Shikimate kinase from Eubacteriales presents a binder with a mixed chemical problem: a patch of small nonpolar side chains, including alanine, proline and cysteine, bordered by both acidic and basic residues. A partner has to cover the patch while accommodating the charges around it.

The target sequence is: MKQKPKNIILCGFMGSGKTTVGRRLAQKAHMEFIDMDDYIEQREGRTITDIFAQDGEETFRRMETDAARELAGRRGLVIAAGGGTLLRAQNVKIFRKSGVTVLLDTPIGFIQERLKNDTARPLLQKPNRKKVVADLYRKRLPAYCAAADVIVDGSGGADRVAGRVLEQVKRLG

The starting design, a 66-residue minibinder, is: MRPELIKREYFSVLKVDDTTVVVLADGIAYIFEDGELIEVVDLRDPELAREFREQVERLIREAERR

Co-folded model of the target and the binder:
Amino acid sequence: MKQKPKNIILCGFMGSGKTTVGRRLAQKAHMEFIDMDDYIEQREGRTITDIFAQDGEETFRRMETDAARELAGRRGLVIAAGGGTLLRAQNVKIFRKSGVTVLLDTPIGFIQERLKNDTARPLLQKPNRKKVVADLYRKRLPAYCAAADVIVDGSGGADRVAGRVLEQVKRLG
Amino acid sequence: MRPELIKREYFSVLKVDDTTVVVLADGIAYIFEDGELIEVVDLRDPELAREFREQVERLIREAERR
Repeated sequence: MKQKPKNIILCGFMGSGKTTVGRRLAQKAHMEFIDMDDYIEQREGRTITDIFAQDGEETFRRMETDAARELAGRRGLVIAAGGGTLLRAQNVKIFRKSGVTVLLDTPIGFIQERLKNDTARPLLQKPNRKKVVADLYRKRLPAYCAAADVIVDGSGGADRVAGRVLEQVKRLG
Repeated sequence: MRPELIKREYFSVLKVDDTTVVVLADGIAYIFEDGELIEVVDLRDPELAREFREQVERLIREAERR
């Protein structure tokens, strides 16, 4: 009866708030939330770390594309894309077929604070973590900008940011 | 198609047309075509960037007239 809304794909650097904002946004919009990294891990029965170690990065990137195709074939999803997912134009095009890509423009200082105690990413376990994060952020930012249909201020609490996303997405419709 | 400019505190995005996007950050222009990065231009080097900078400035003015 009621048609499910188009997907909303959240783009942004690690620590930008994609997951927390995505959960709030899904609640506000009455949509289903999916974290893409979690989706891939559940489907594979392995962590992303193990997939990289056992099968390599290119295999994981193929898994990302497969997951993007699966999810883009559905409606009514808020999808938190992995940090590398939307660096590939193929995946951007796949998601654009059924949804709107939103970049969370979260200031690097907020990202650094959120990543302070992250134990899941090997990259972040090094002594020069702050510089590594800043360099990667600057490296990835242009591709995120190019992938996005809209750009939303990602600063502040997750509920407020989710409200901004919803408002901007409604303005497109 | 008319160009569109999105200004943010640390970067700007110039959507030239349906296929071409220019991201401006830290004095550098990143040119994307169909989502692929095809060129990087250092706008801080005036000799290497003169023609490109003039083109970008024209597109920005066009986008701002909207």

All structures and binding outcomes described here come from computation, and none from measurement.

At the start, the binder's strands lay Val13, Val21, Val23, Tyr30 and Phe32 against the target helix carrying Pro142, Ala143, Cys145 and Ala146. Binder residues Ile6, Arg8 and Phe11 meet the target's strands around Asp105 and Ile151. Each design below adds one mutation to the running best, which is initially this starting design.

What does tryptophan in place of Phe32 do on the binder's fourth strand? The predicted effect is strongly negative. Phenylalanine rests on target Pro142, Ala143 and Ala146, whereas the tryptophan design cannot be placed reliably. The larger ring may not fit against this helix.

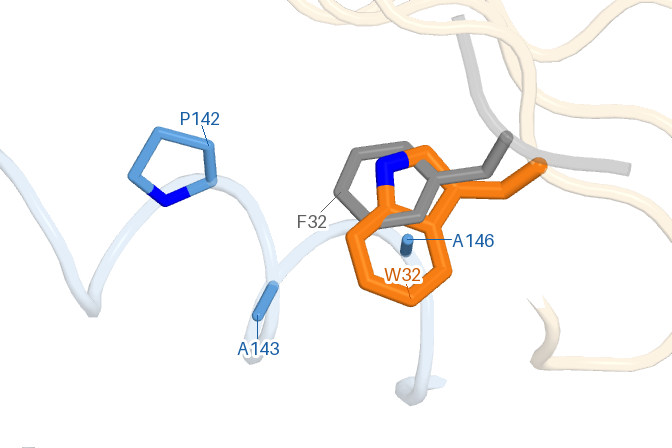
Tryptophan in place of Phe32 near target Pro142, Ala143 and Ala146, with the old side chain gray, the new one orange and target residues blue. Here and below, any dashes link polar atoms that lie close in one sampled model; the discussion ignores those that don't recur across predictions.

How does phenylalanine in place of Tyr30, on the same strand, fare? It is predicted to weaken binding greatly. Tyrosine lies against target Pro142, and without its hydroxyl no dependable bound arrangement emerges. No hydrogen bond from that hydroxyl to the target is seen, so the contacts leave the loss unexplained.

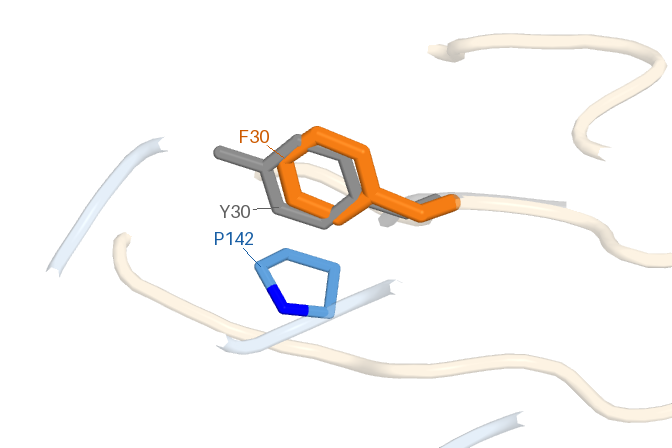
Phenylalanine in place of Tyr30, beside target Pro142.

What follows from tyrosine in place of Gly35, in a binder loop? This design is expected to be a stronger binder, and it becomes the running best. Glycine only grazes target Ala89, while tyrosine lies against Ala89, Val92, Lys93, Arg96 and Ala147 and hydrogen-bonds to Arg96. Binder Asp34 also gains a salt bridge to target Lys93. The ring probably helps by covering helical surface that glycine leaves open, with a polar tip suited to the arginine.

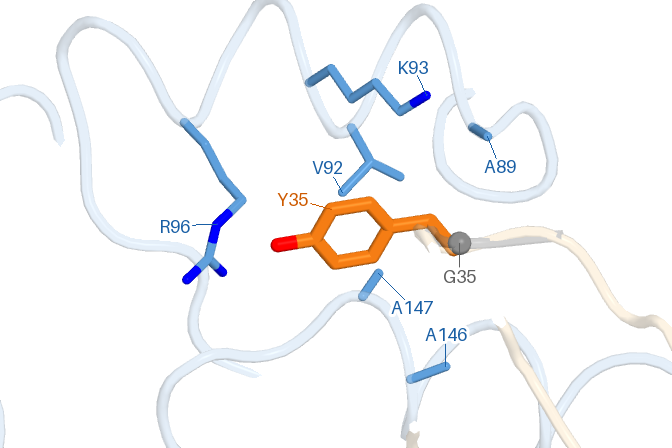
Tyrosine in place of Gly35, with target Ala89, Val92, Lys93, Arg96, Ala146 and Ala147.

And arginine in place of the new Tyr35? A much weaker binder is expected. Arginine still touches target Ala89 and Val92, but gives up the Lys93 and Ala147 contacts and the hydrogen bond. It also brings a positive charge close to target Arg96, so repulsion probably adds to the lost packing.

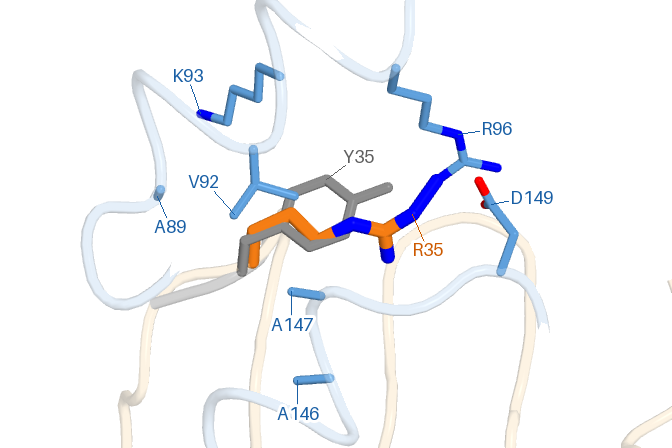
Arginine in place of Tyr35, with target residues including Ala89, Val92 and Arg96.

What about the opposite charge, aspartate in place of Tyr35? This too is predicted to weaken binding sharply, and the design has no trustworthy placement. An acid might seem a match for target Lys93 and Arg96, but this short side chain presumably cannot replace the ring's broad contact. Tyr35 stays.

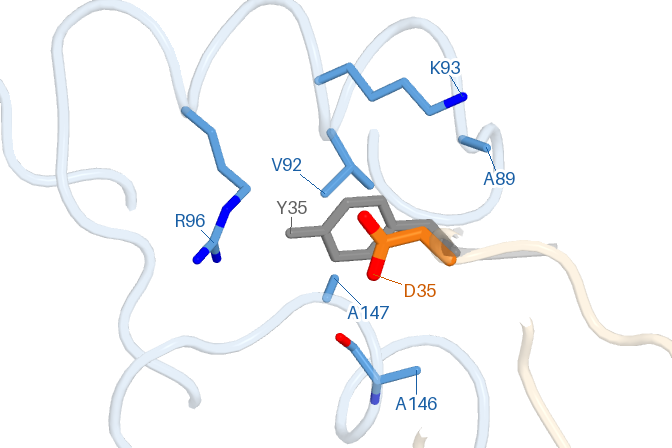
Aspartate in place of Tyr35, overlaid on the earlier design's pose, with target residues including Lys93 and Arg96.

What happens next door, with glutamate in place of Asp34? The predicted effect is neutral, and Asp34 is kept. Both acids form a salt bridge with target Lys93, though glutamate loses the packing against it. The charge pairing seems to matter more than side-chain length.

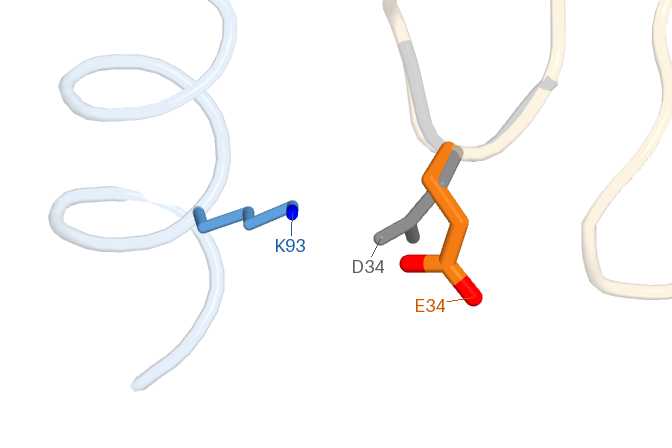
Glutamate in place of Asp34, beside target Lys93.

How does the fourth strand respond to isoleucine in place of Tyr30? The mutation is predicted to weaken binding. Isoleucine still meets target Pro142, and binder Lys15 gains a hydrogen bond to the backbone of target Ala148. However, binder Arg8 and Phe11 lose contact with target Ile151, as does binder Val23 with target Cys145. Tyrosine may help set how the whole sheet sits.

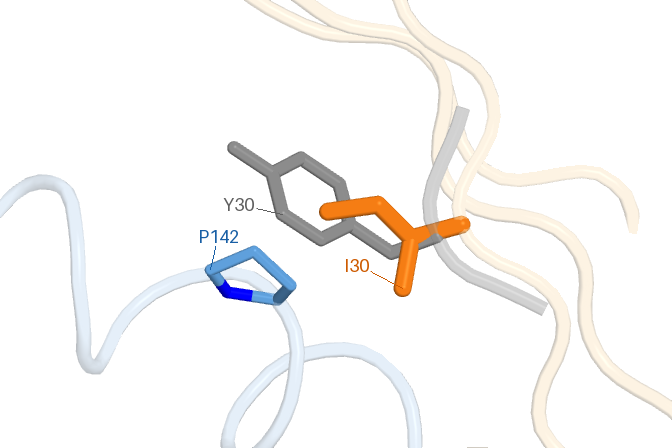
Isoleucine in place of Tyr30, beside target Pro142.

What comes of leucine in place of Phe32? Predicted binding is essentially unchanged, so the running best retains phenylalanine. Leucine loses target Ala143 but keeps Pro142 and Ala146, suggesting that a moderately sized nonpolar group is enough here, aromatic or not.

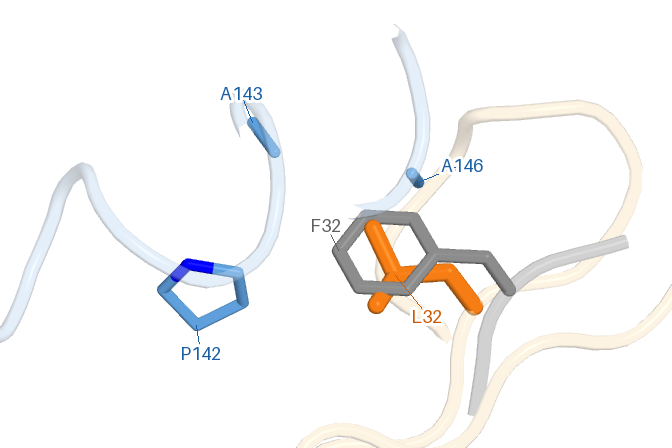
Leucine in place of Phe32, with target Pro142, Ala143 and Ala146.

On the binder's first strand, what does arginine in place of Glu4 do? The predicted effect is positive, and Arg4 joins Tyr35 in the running best. Glutamate has no lasting contact with the target, and arginine only brushes target Asp149. Meanwhile, binder Lys15 moves its hydrogen bond from the backbone of target Asp149 to that of Ala148. Reversing a negative charge near an aspartate plausibly improves the electrostatics, although no salt bridge appears.

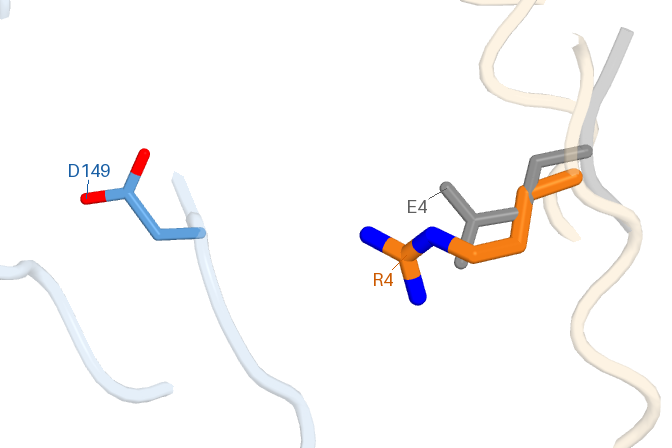
Arginine in place of Glu4, near target Asp149.

What of arginine in place of Ser12, on the second strand? This design is expected to be a weaker binder. Neither side chain engages the target consistently. Binder Asp34 loses its packing against target Lys93, but the contacts offer no clear link between that change and the mutation.

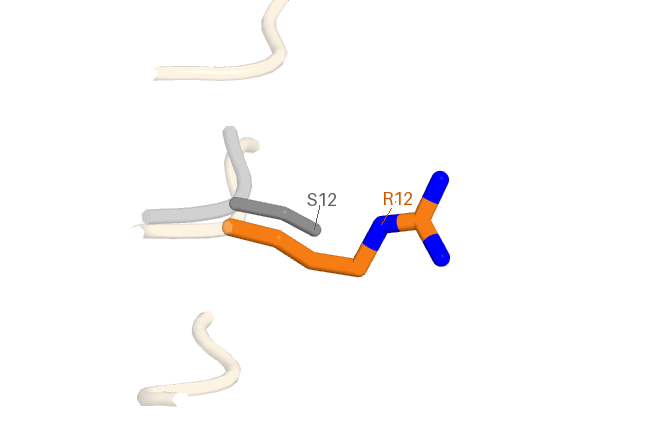
Arginine in place of Ser12, with no target residue near enough to draw.

How does tyrosine in place of Phe11, in a binder loop, turn out? Its predicted effect is negative. The ring keeps target Asp105, Leu141 and Cys145 and adds a hydrogen bond to Asp105, but loses Ile151. The new bond may not repay the lost nonpolar contact and the cost of stripping water from the hydroxyl.

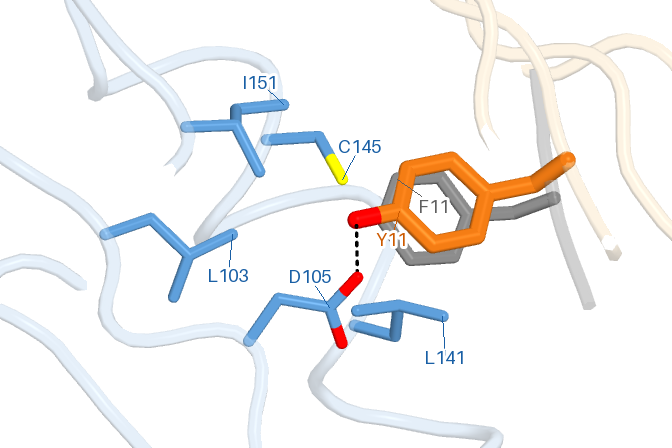
Tyrosine in place of Phe11, with target Leu103, Asp105, Leu141, Cys145 and Ile151.

What is the result of valine in place of Arg8, another loop residue? Binding is predicted to weaken greatly. Arginine forms a salt bridge with target Asp105 and lies along Ile151 and Asp153. Valine keeps only Ile151, and binder Ile6 loses its own contact with that residue. This acidic stretch appears to call for both reach and positive charge.

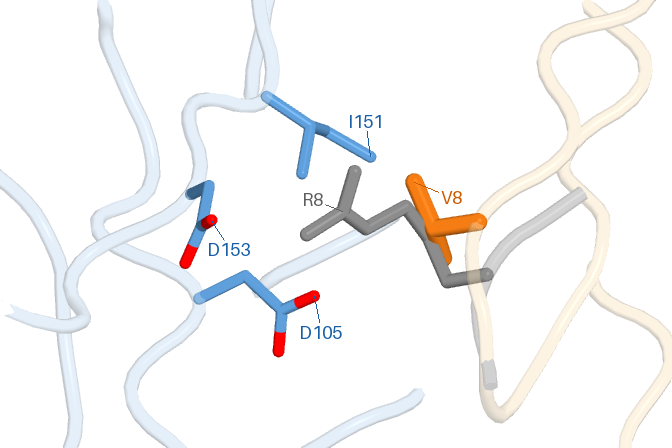
Valine in place of Arg8, with target Asp105, Ile151 and Asp153.

Does threonine in place of Ser12 make a difference? It does, and the predicted effect is negative. Threonine generally suits strands, but like serine it makes no persistent contact with the target here, so the interface does not explain the result.

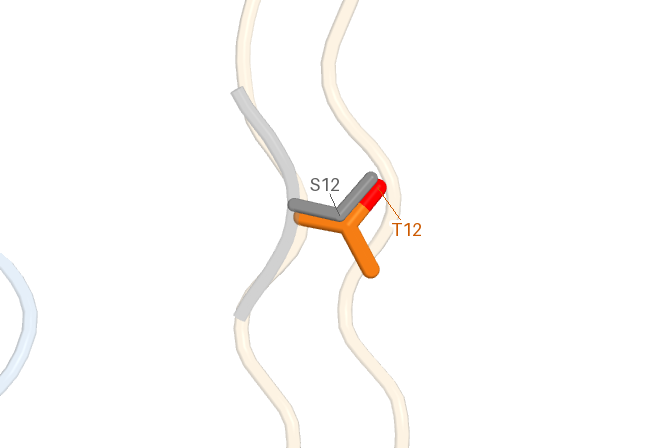
Threonine in place of Ser12, with no target residue close enough to show.

What happens with leucine in place of Val13, also on the second strand? A weaker binder is expected. Both side chains touch target Cys145, but with leucine, binder Ile6 parts from target Ile151 and binder Tyr35 from target Ala146. The longer side chain may nudge the sheet out of register with the target surface.

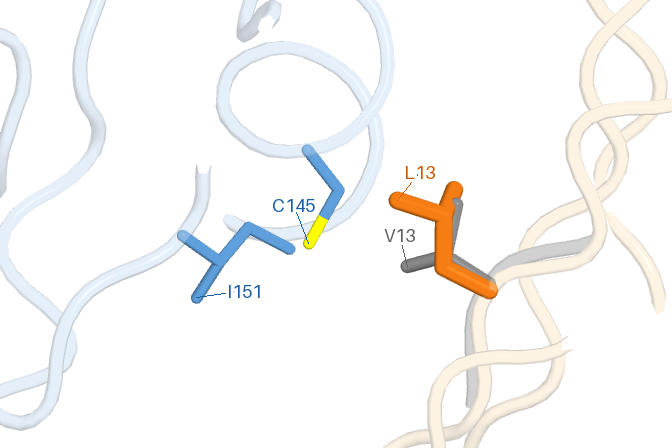
Leucine in place of Val13, with target Cys145 and Ile151.

How does lysine in place of Phe32 compare with the running best? The predicted effect is strongly negative. Lysine holds none of the contacts with target Pro142, Ala143 and Ala146. Elsewhere, binder Phe11 trades target Asp105 and Ile151 for Pro142, binder Val13 leaves target Cys145, and binder Tyr10 meets target Arg138. A charged group probably suits this nonpolar patch so poorly that the interface shifts.

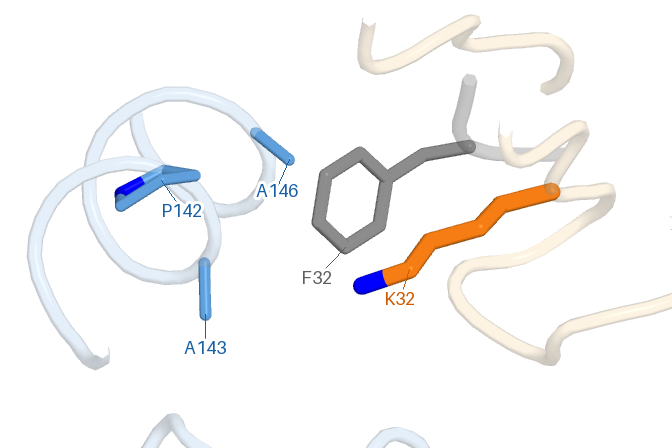
Lysine in place of Phe32, with target Pro142, Ala143 and Ala146.

What does histidine in place of Arg8 do? The design is expected to be a far weaker binder. Like valine, histidine keeps target Ile151 but loses Asp153 and the Asp105 salt bridge, and binder Ile6 again slips off Ile151. Being shorter and mostly uncharged at neutral pH, it seems unable to stand in for arginine.

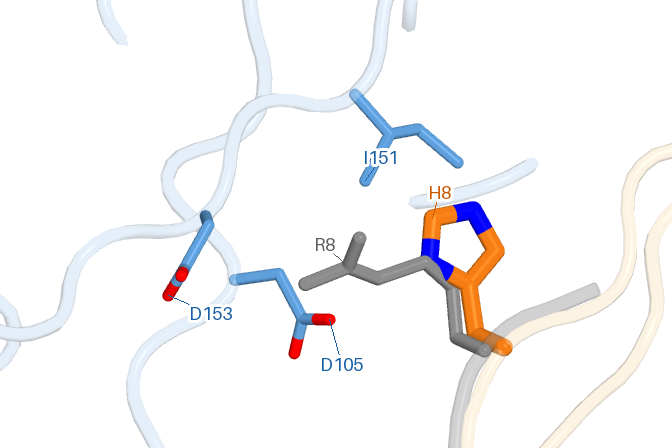
Histidine in place of Arg8, with target Asp105, Ile151 and Asp153.

The best design overall carries tyrosine in place of Gly35 and arginine in place of Glu4. It is expected to be a much stronger binder than the starting design, and its interface is modelled with confidence.

Its sequence is: MRPRLIKREYFSVLKVDDTTVVVLADGIAYIFEDYELIEVVDLRDPELAREFREQVERLIREAERR

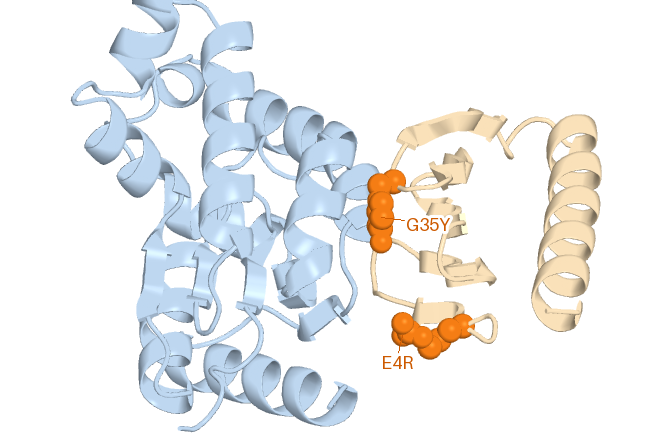
The whole final complex, with the target pale blue, the binder pale orange and the mutated side chains, Arg4 and Tyr35, as orange spheres.

For this target, the predictions favor a closely fitted nonpolar center with complementary polar groups around it. Over the target helix from Leu141 to Ala146, they prefer binder Phe11, Val13, Tyr30 and either phenylalanine or leucine at position 32, alongside the untested Val21 and Val23. At one edge they favor a long, positive side chain, binder Arg8, against target Asp105, and arginine over glutamate at binder position 4, near target Asp149. At another they favor binder Tyr35, which covers helical surface and hydrogen-bonds to target Arg96, with either acid at binder position 34 pairing with target Lys93.

The predictions disfavor extra bulk at binder positions 13 and 32, lysine at 32, either charge at 35 and shorter, neutral residues at 8. They also advise caution over mutations that look harmless: adding a hydroxyl to Phe11, removing one from Tyr30 and replacing the noncontacting Ser12 are all predicted to weaken binding.